# Tuning a nanobody against a PTS transporter subunit

The target is PTS glucose/sucrose transporter subunit IIB from Streptomycetaceae: MASKAEKIVAGLGGLDNIEEVEGCITRLRTEVVDPSLVDEAALKAAGAHGVVKMGTAIQVVIGTDADPIAAEIEDLM

The starting nanobody is: QVQLVETGGGLVQPGGSLRLSCTASGFSLSLYIMNWVRQAPGKGLEWLSRIGPGGGGIKYADSVKGRFTISRDNAKNTLYLQMNSLQPDDTAVYFCARGVPRDESDLGSAKSWGQGTQVTVSS

The two are predicted to dock like this:
């Protein structure tokens, strides 16, 4: 069974597509290699309330668990 | 160390079928986009298919769409390619690759390309 962090990784296009991740209050701030591989529907299914794309910078609005989820993603990297 | 090992190739007659396997070690397939590519004699690499980490986001090159099926078994850390209706032009060495493709040449940035498995379609 995939964790919330793993589902978010999949929605961001997999670990090879993630360059950086950081928790910021209720958001995951990410830098990705190829923003076209970001699957917004999968991110929302994983519990994201919203997704903001600005070029390769992808913010995922996840809620108050943003910091622990960012830490889990960093541990997978 | 990241490794990918392709198996399942062989000699098959036109119209035949083969199932290729790609077993990964050193990383979990469940966290990566995976690809199949091939190289025919005297030609460059040809991207065939990709599958997302959770099994979605499947794409095929037009040359194989409808005949080839990509799948994955994350519990066995194995990627598959079911090849049906094989023709002589499908003769090639088949590789699996981990990577984020930007174009066919960018697949060369993959962390591991096993030795490949030879598929020969000939009467």

The site spans target helices and loops. The binder's CDR1 touches target Glu6, Gly13, Leu15, Asp16 and Leu37, CDR2 rests on Ala10, and CDR3 meets Asp16, Asn17 and Leu37. Numbering is sequential along each chain, without an antibody scheme.

All structures and binding outcomes here are computer predictions, not measurements. Each variant is compared with its parent, the best design so far.

## Leucine 31 to aspartate

Binder Leu31 lies against target Glu6 and Leu15, sharing a backbone hydrogen bond with the latter. What does aspartate do here?

Result: Computed binding goes down. No reliable pose emerges, perhaps because a short, charged side chain suits this nonpolar contact poorly.

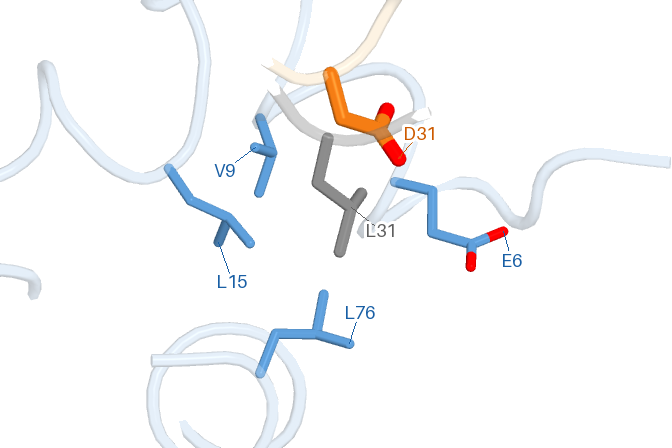
Leucine 31 to aspartate (old side chain gray, new orange), with target Glu6, Val9, Leu15 and Leu76 in blue. These views use one predicted model apiece and draw its polar contacts as dashes; the text counts only contacts that most of the models share.

## Leucine 31 to histidine

How does histidine fare in place of binder Leu31, against target Glu6 and Leu15?

Result: This variant is a poorer predicted binder, and its placement is uncertain. A polar ring probably cannot reproduce leucine's packing.

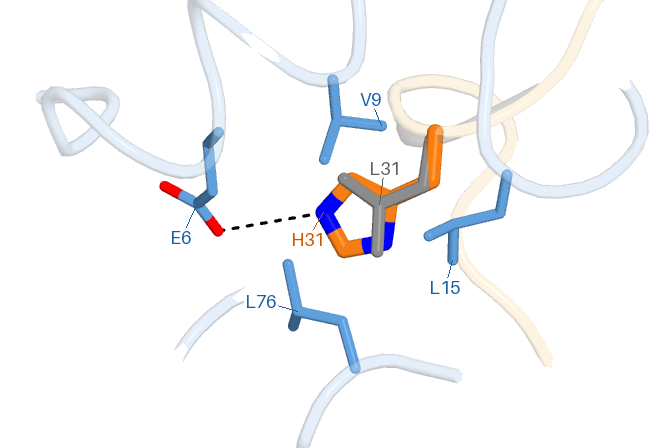
Leucine 31 to histidine, with target Glu6, Val9, Leu15 and Leu76.

## Proline 53 to glutamate

Binder Pro53, in CDR2, rests on target Ala10. What happens with glutamate?

Result: The variant is predicted to bind worse and has no dependable pose. A flexible acid may be ill suited to this small nonpolar surface.

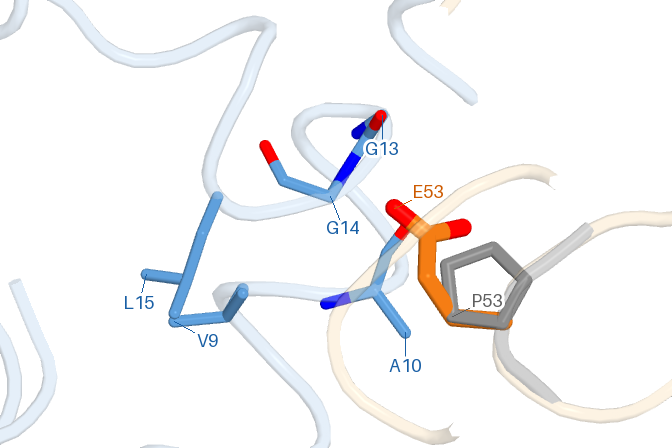
Proline 53 to glutamate, overlaid on the parent's pose, with target Val9, Ala10, Gly13, Gly14 and Leu15.

## Proline 53 to valine

What if valine replaces binder Pro53 beside target Ala10?

Result: Computed binding falls, with no trustworthy pose to inspect. Valine is also nonpolar, so proline's shape or rigidity may matter.

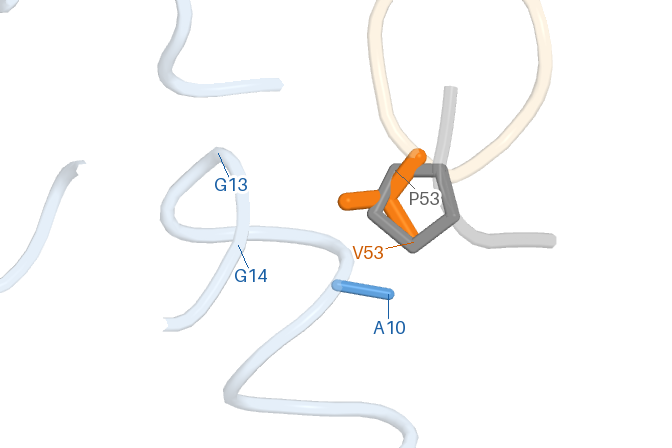
Proline 53 to valine, with target Ala10, Gly13 and Gly14.

## Tyrosine 32 to leucine

Binder Tyr32, in CDR1, touches target Leu15 and Asp16. How does leucine compare?

Result: The variant is predicted to bind better and becomes the parent. Leu32 touches only target Leu15, but binder Arg50 gains a salt bridge to target Asp34, while binder Pro53 and Arg98 add packing against target Gly14 and Asp16, respectively. The smaller side chain may let other residues settle closer.

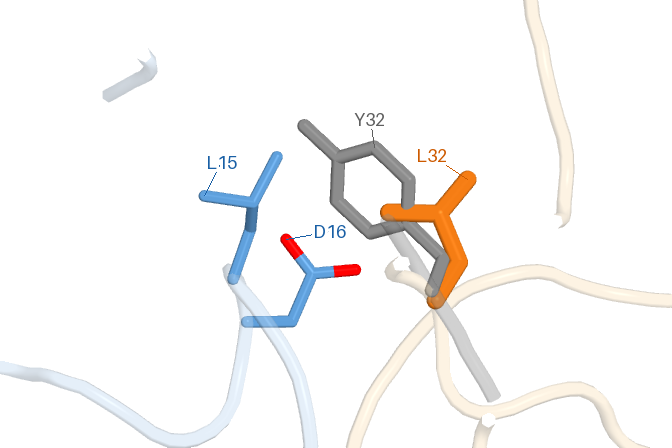
Tyrosine 32 to leucine, with target Leu15 and Asp16.

## Leucine 32 to arginine

Binder Leu32 contacts target Leu15, next to acidic Asp16. What does arginine bring?

Result: Computed binding drops sharply, and the complex cannot be modelled with confidence. Despite the nearby acid, this position seems to need the hydrophobic surface that leucine and tyrosine share.

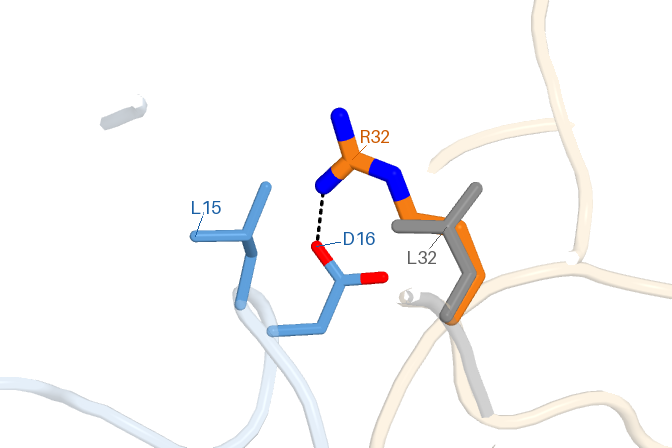
Leucine 32 to arginine, with target Leu15 and Asp16.

## Proline 101 to leucine

Binder Pro101, in CDR3, has no consistent target contact. What follows from substituting leucine?

Result: This is a better predicted binder, and the new parent. Leu101 makes no lasting contact either, but binder Val100 regains packing against target Asn17 and Leu37, and binder Arg102 reaches target Asp34. Removing proline may free the loop to adjust.

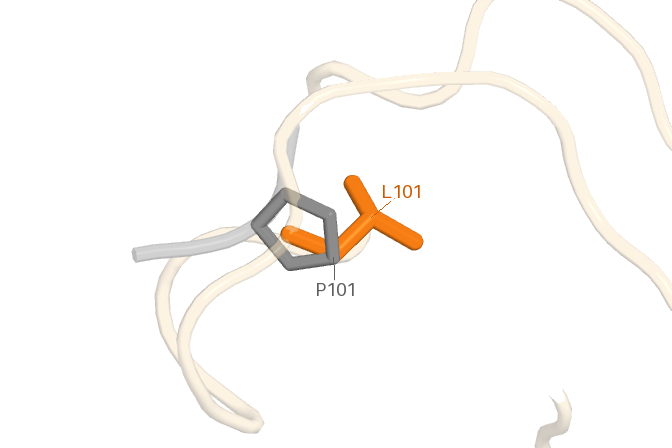
Proline 101 to leucine, with no target residue near enough to draw.

## Proline 53 to leucine

Binder Pro53 now covers target Ala10, Gly13 and Gly14. How does the larger leucine do?

Result: Computed binding goes down. Leu53 keeps target Ala10 and Gly14 but loses Gly13, and binder Arg50 loses a hydrogen bond to target Ser36. Proline's compact ring probably fits this glycine loop better than any replacement tried.

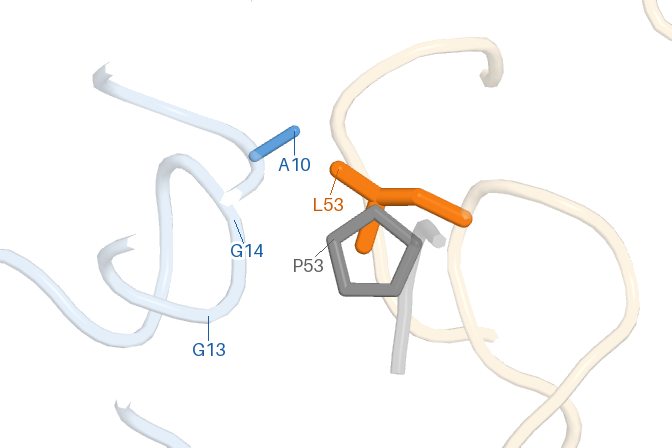
Proline 53 to leucine, with target Ala10, Gly13 and Gly14.

## Arginine 102 to asparagine

Binder Arg102, in CDR3, leans on target Asp34. What is the effect of asparagine?

Result: Predicted binding is about the same, so the parent stays. Asn102 hydrogen-bonds to target Asp34, while binder Val100 loses touch with target Leu37; the changes may cancel.

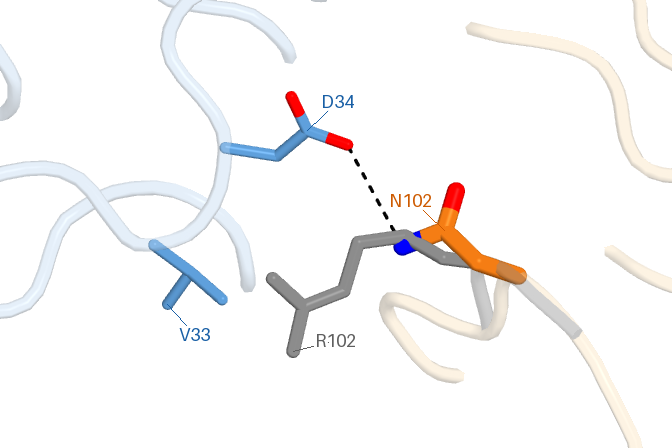
Arginine 102 to asparagine, with target Val33 and Asp34.

## Leucine 31 to glutamine

Binder Leu31 now nestles among target Glu6, Val9 and Leu15, with its backbone hydrogen bond intact. How does glutamine compare?

Result: The variant is predicted to bind far worse. Gln31 keeps the bond and packing with target Leu15 but loses Glu6 and Val9. Binder Leu32 and Arg102 also lose their contacts. As with aspartate and histidine, polarity seems costly here.

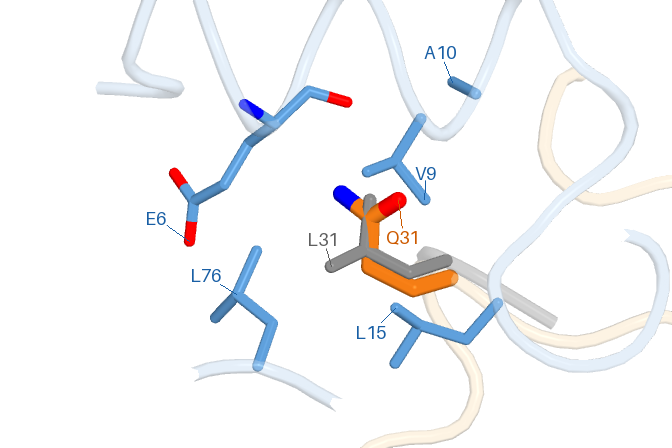
Leucine 31 to glutamine, with target Glu6, Val9, Ala10, Leu15 and Leu76.

## Leucine 32 to tyrosine

Binder Leu32 touches target Leu15. What happens if tyrosine returns in the current parent?

Result: Computed binding holds level, and leucine stays. Tyr32 touches target Leu15 and Asp16, but binder Arg98 and Lys111 lose packing against Asp16, and binder Pro53 leaves target Gly14. Leucine's earlier advantage may depend on the surrounding sequence.

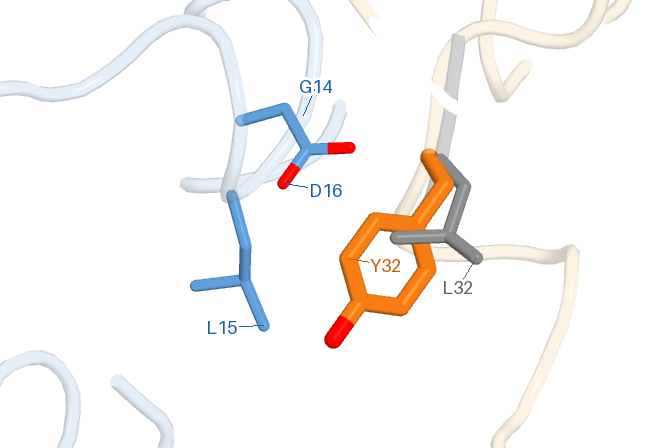
Leucine 32 to tyrosine, with target Gly14, Leu15 and Asp16.

## Glycine 54 to threonine

Binder Gly54, in CDR2, makes no regular contact with the target. What does threonine change?

Result: Computed binding goes up greatly, and the substitution is kept. Thr54 sits against target Ala10 and Ala42 and hydrogen-bonds to Asp39. Its methyl and hydroxyl groups plausibly match this mix of small nonpolar residues and an acid.

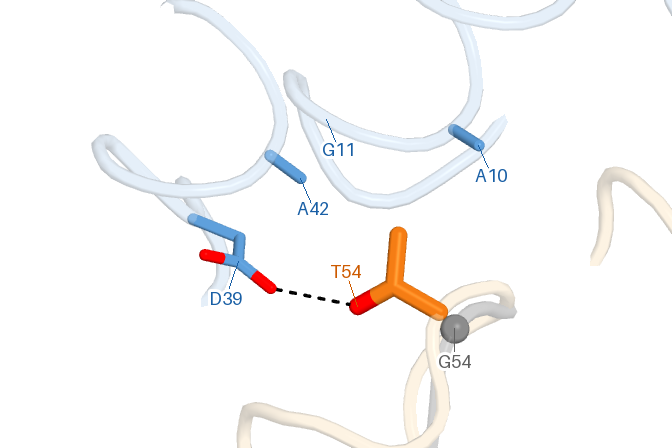
Glycine 54 to threonine, with target Ala10, Gly11, Asp39 and Ala42.

## Arginine 102 to proline

Binder Arg102 still lies against target Asp34. What if it becomes proline?

Result: The variant is a comparable predicted binder, and arginine remains. Pro102 has no persistent target contact, suggesting that the interaction at this position contributes little.

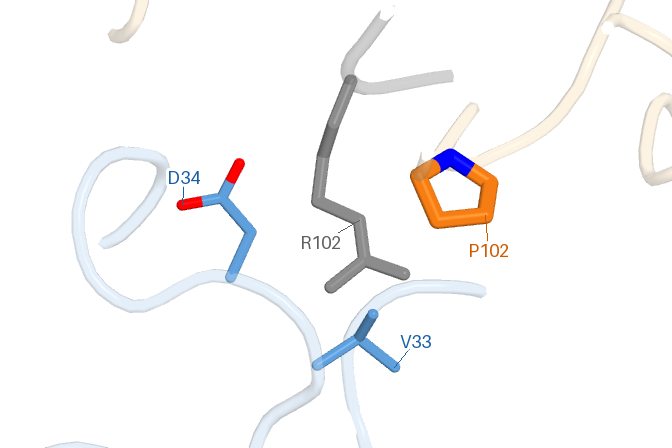
Arginine 102 to proline, with target Val33 and Asp34.

## Isoleucine 33 to threonine

Binder Ile33, in CDR1, contacts target Leu37. How does the smaller, polar threonine fare?

Result: The variant is predicted to bind better and takes over as parent. Thr33 retains target Leu37 and hydrogen-bonds to the backbone of Gly13, while binder Lys59 gains a hydrogen bond to target Ser36. Threonine seems to preserve enough branched shape for packing while satisfying an exposed backbone group.

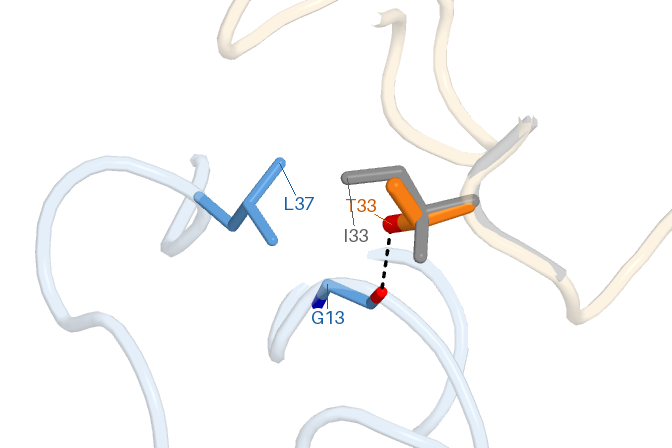
Isoleucine 33 to threonine, with target Gly13 and Leu37.

## Serine 30 to arginine

Binder Ser30, in CDR1, only grazes target Ala10. What comes of a long, positive arginine?

Result: Predicted binding is essentially unchanged, so serine stays. Arg30 forms a salt bridge with target Glu6, but the cost of shedding water and fixing a flexible side chain may offset it.

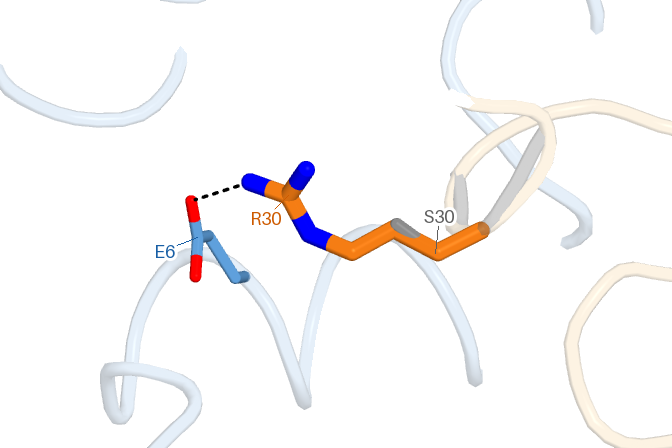
Serine 30 to arginine, with target Glu6.

## Threonine 54 to glycine

Binder Thr54 touches target Ala10 and Ala42 and hydrogen-bonds to Asp39. With binder Thr33 in place, what does restoring glycine do?

Result: It gives a poorer predicted binder, so threonine is retained. All those contacts vanish, along with the bond from binder Lys59 to target Ser36, supporting a direct role for threonine's side chain.

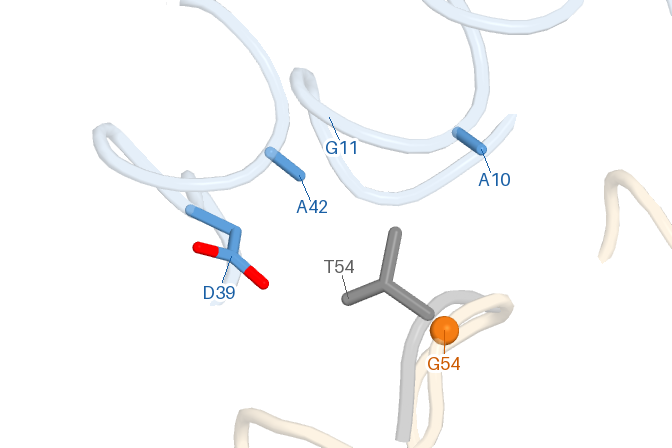
Threonine 54 to glycine, with target Ala10, Gly11, Asp39 and Ala42.

## What this target wants

The best design is predicted to bind far better than the start. It combines tyrosine 32 to leucine, isoleucine 33 to threonine, glycine 54 to threonine and proline 101 to leucine.

Its sequence is: QVQLVETGGGLVQPGGSLRLSCTASGFSLSLLTMNWVRQAPGKGLEWLSRIGPTGGGIKYADSVKGRFTISRDNAKNTLYLQMNSLQPDDTAVYFCARGVLRDESDLGSAKSWGQGTQVTVSS

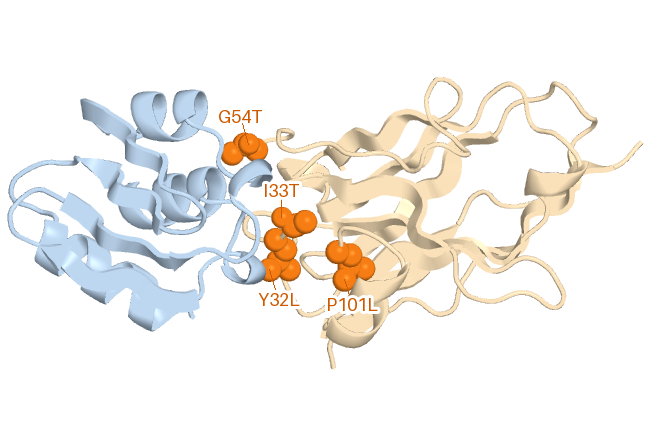
The final complex, with the target pale blue, the binder pale orange and the substituted side chains as orange spheres.

The predictions favor hydrophobic binder residues around target Leu15: leucine at 31, and leucine or tyrosine at 32. They favor proline at 53 against target Ala10, Gly13 and Gly14, and threonines at 33 and 54, where a small side chain can both pack and hydrogen-bond. Leucine at 101 appears to help indirectly, with neighboring Val100 covering target Asp16, Asn17, Val33 and Leu37.

Around this core, binder Arg98 and Lys111 pair with target Asp16, binder Arg50 with target Asp34, and binder Arg50 and Lys59 with target Ser36, though no variant tests these residues. Binder positions 30 and 102 tolerate the substitutions tried, without predicted gain.

The predictions argue against polar or charged residues at binder position 31, arginine at 32, replacing proline at 53, and leaving 54 without a side chain.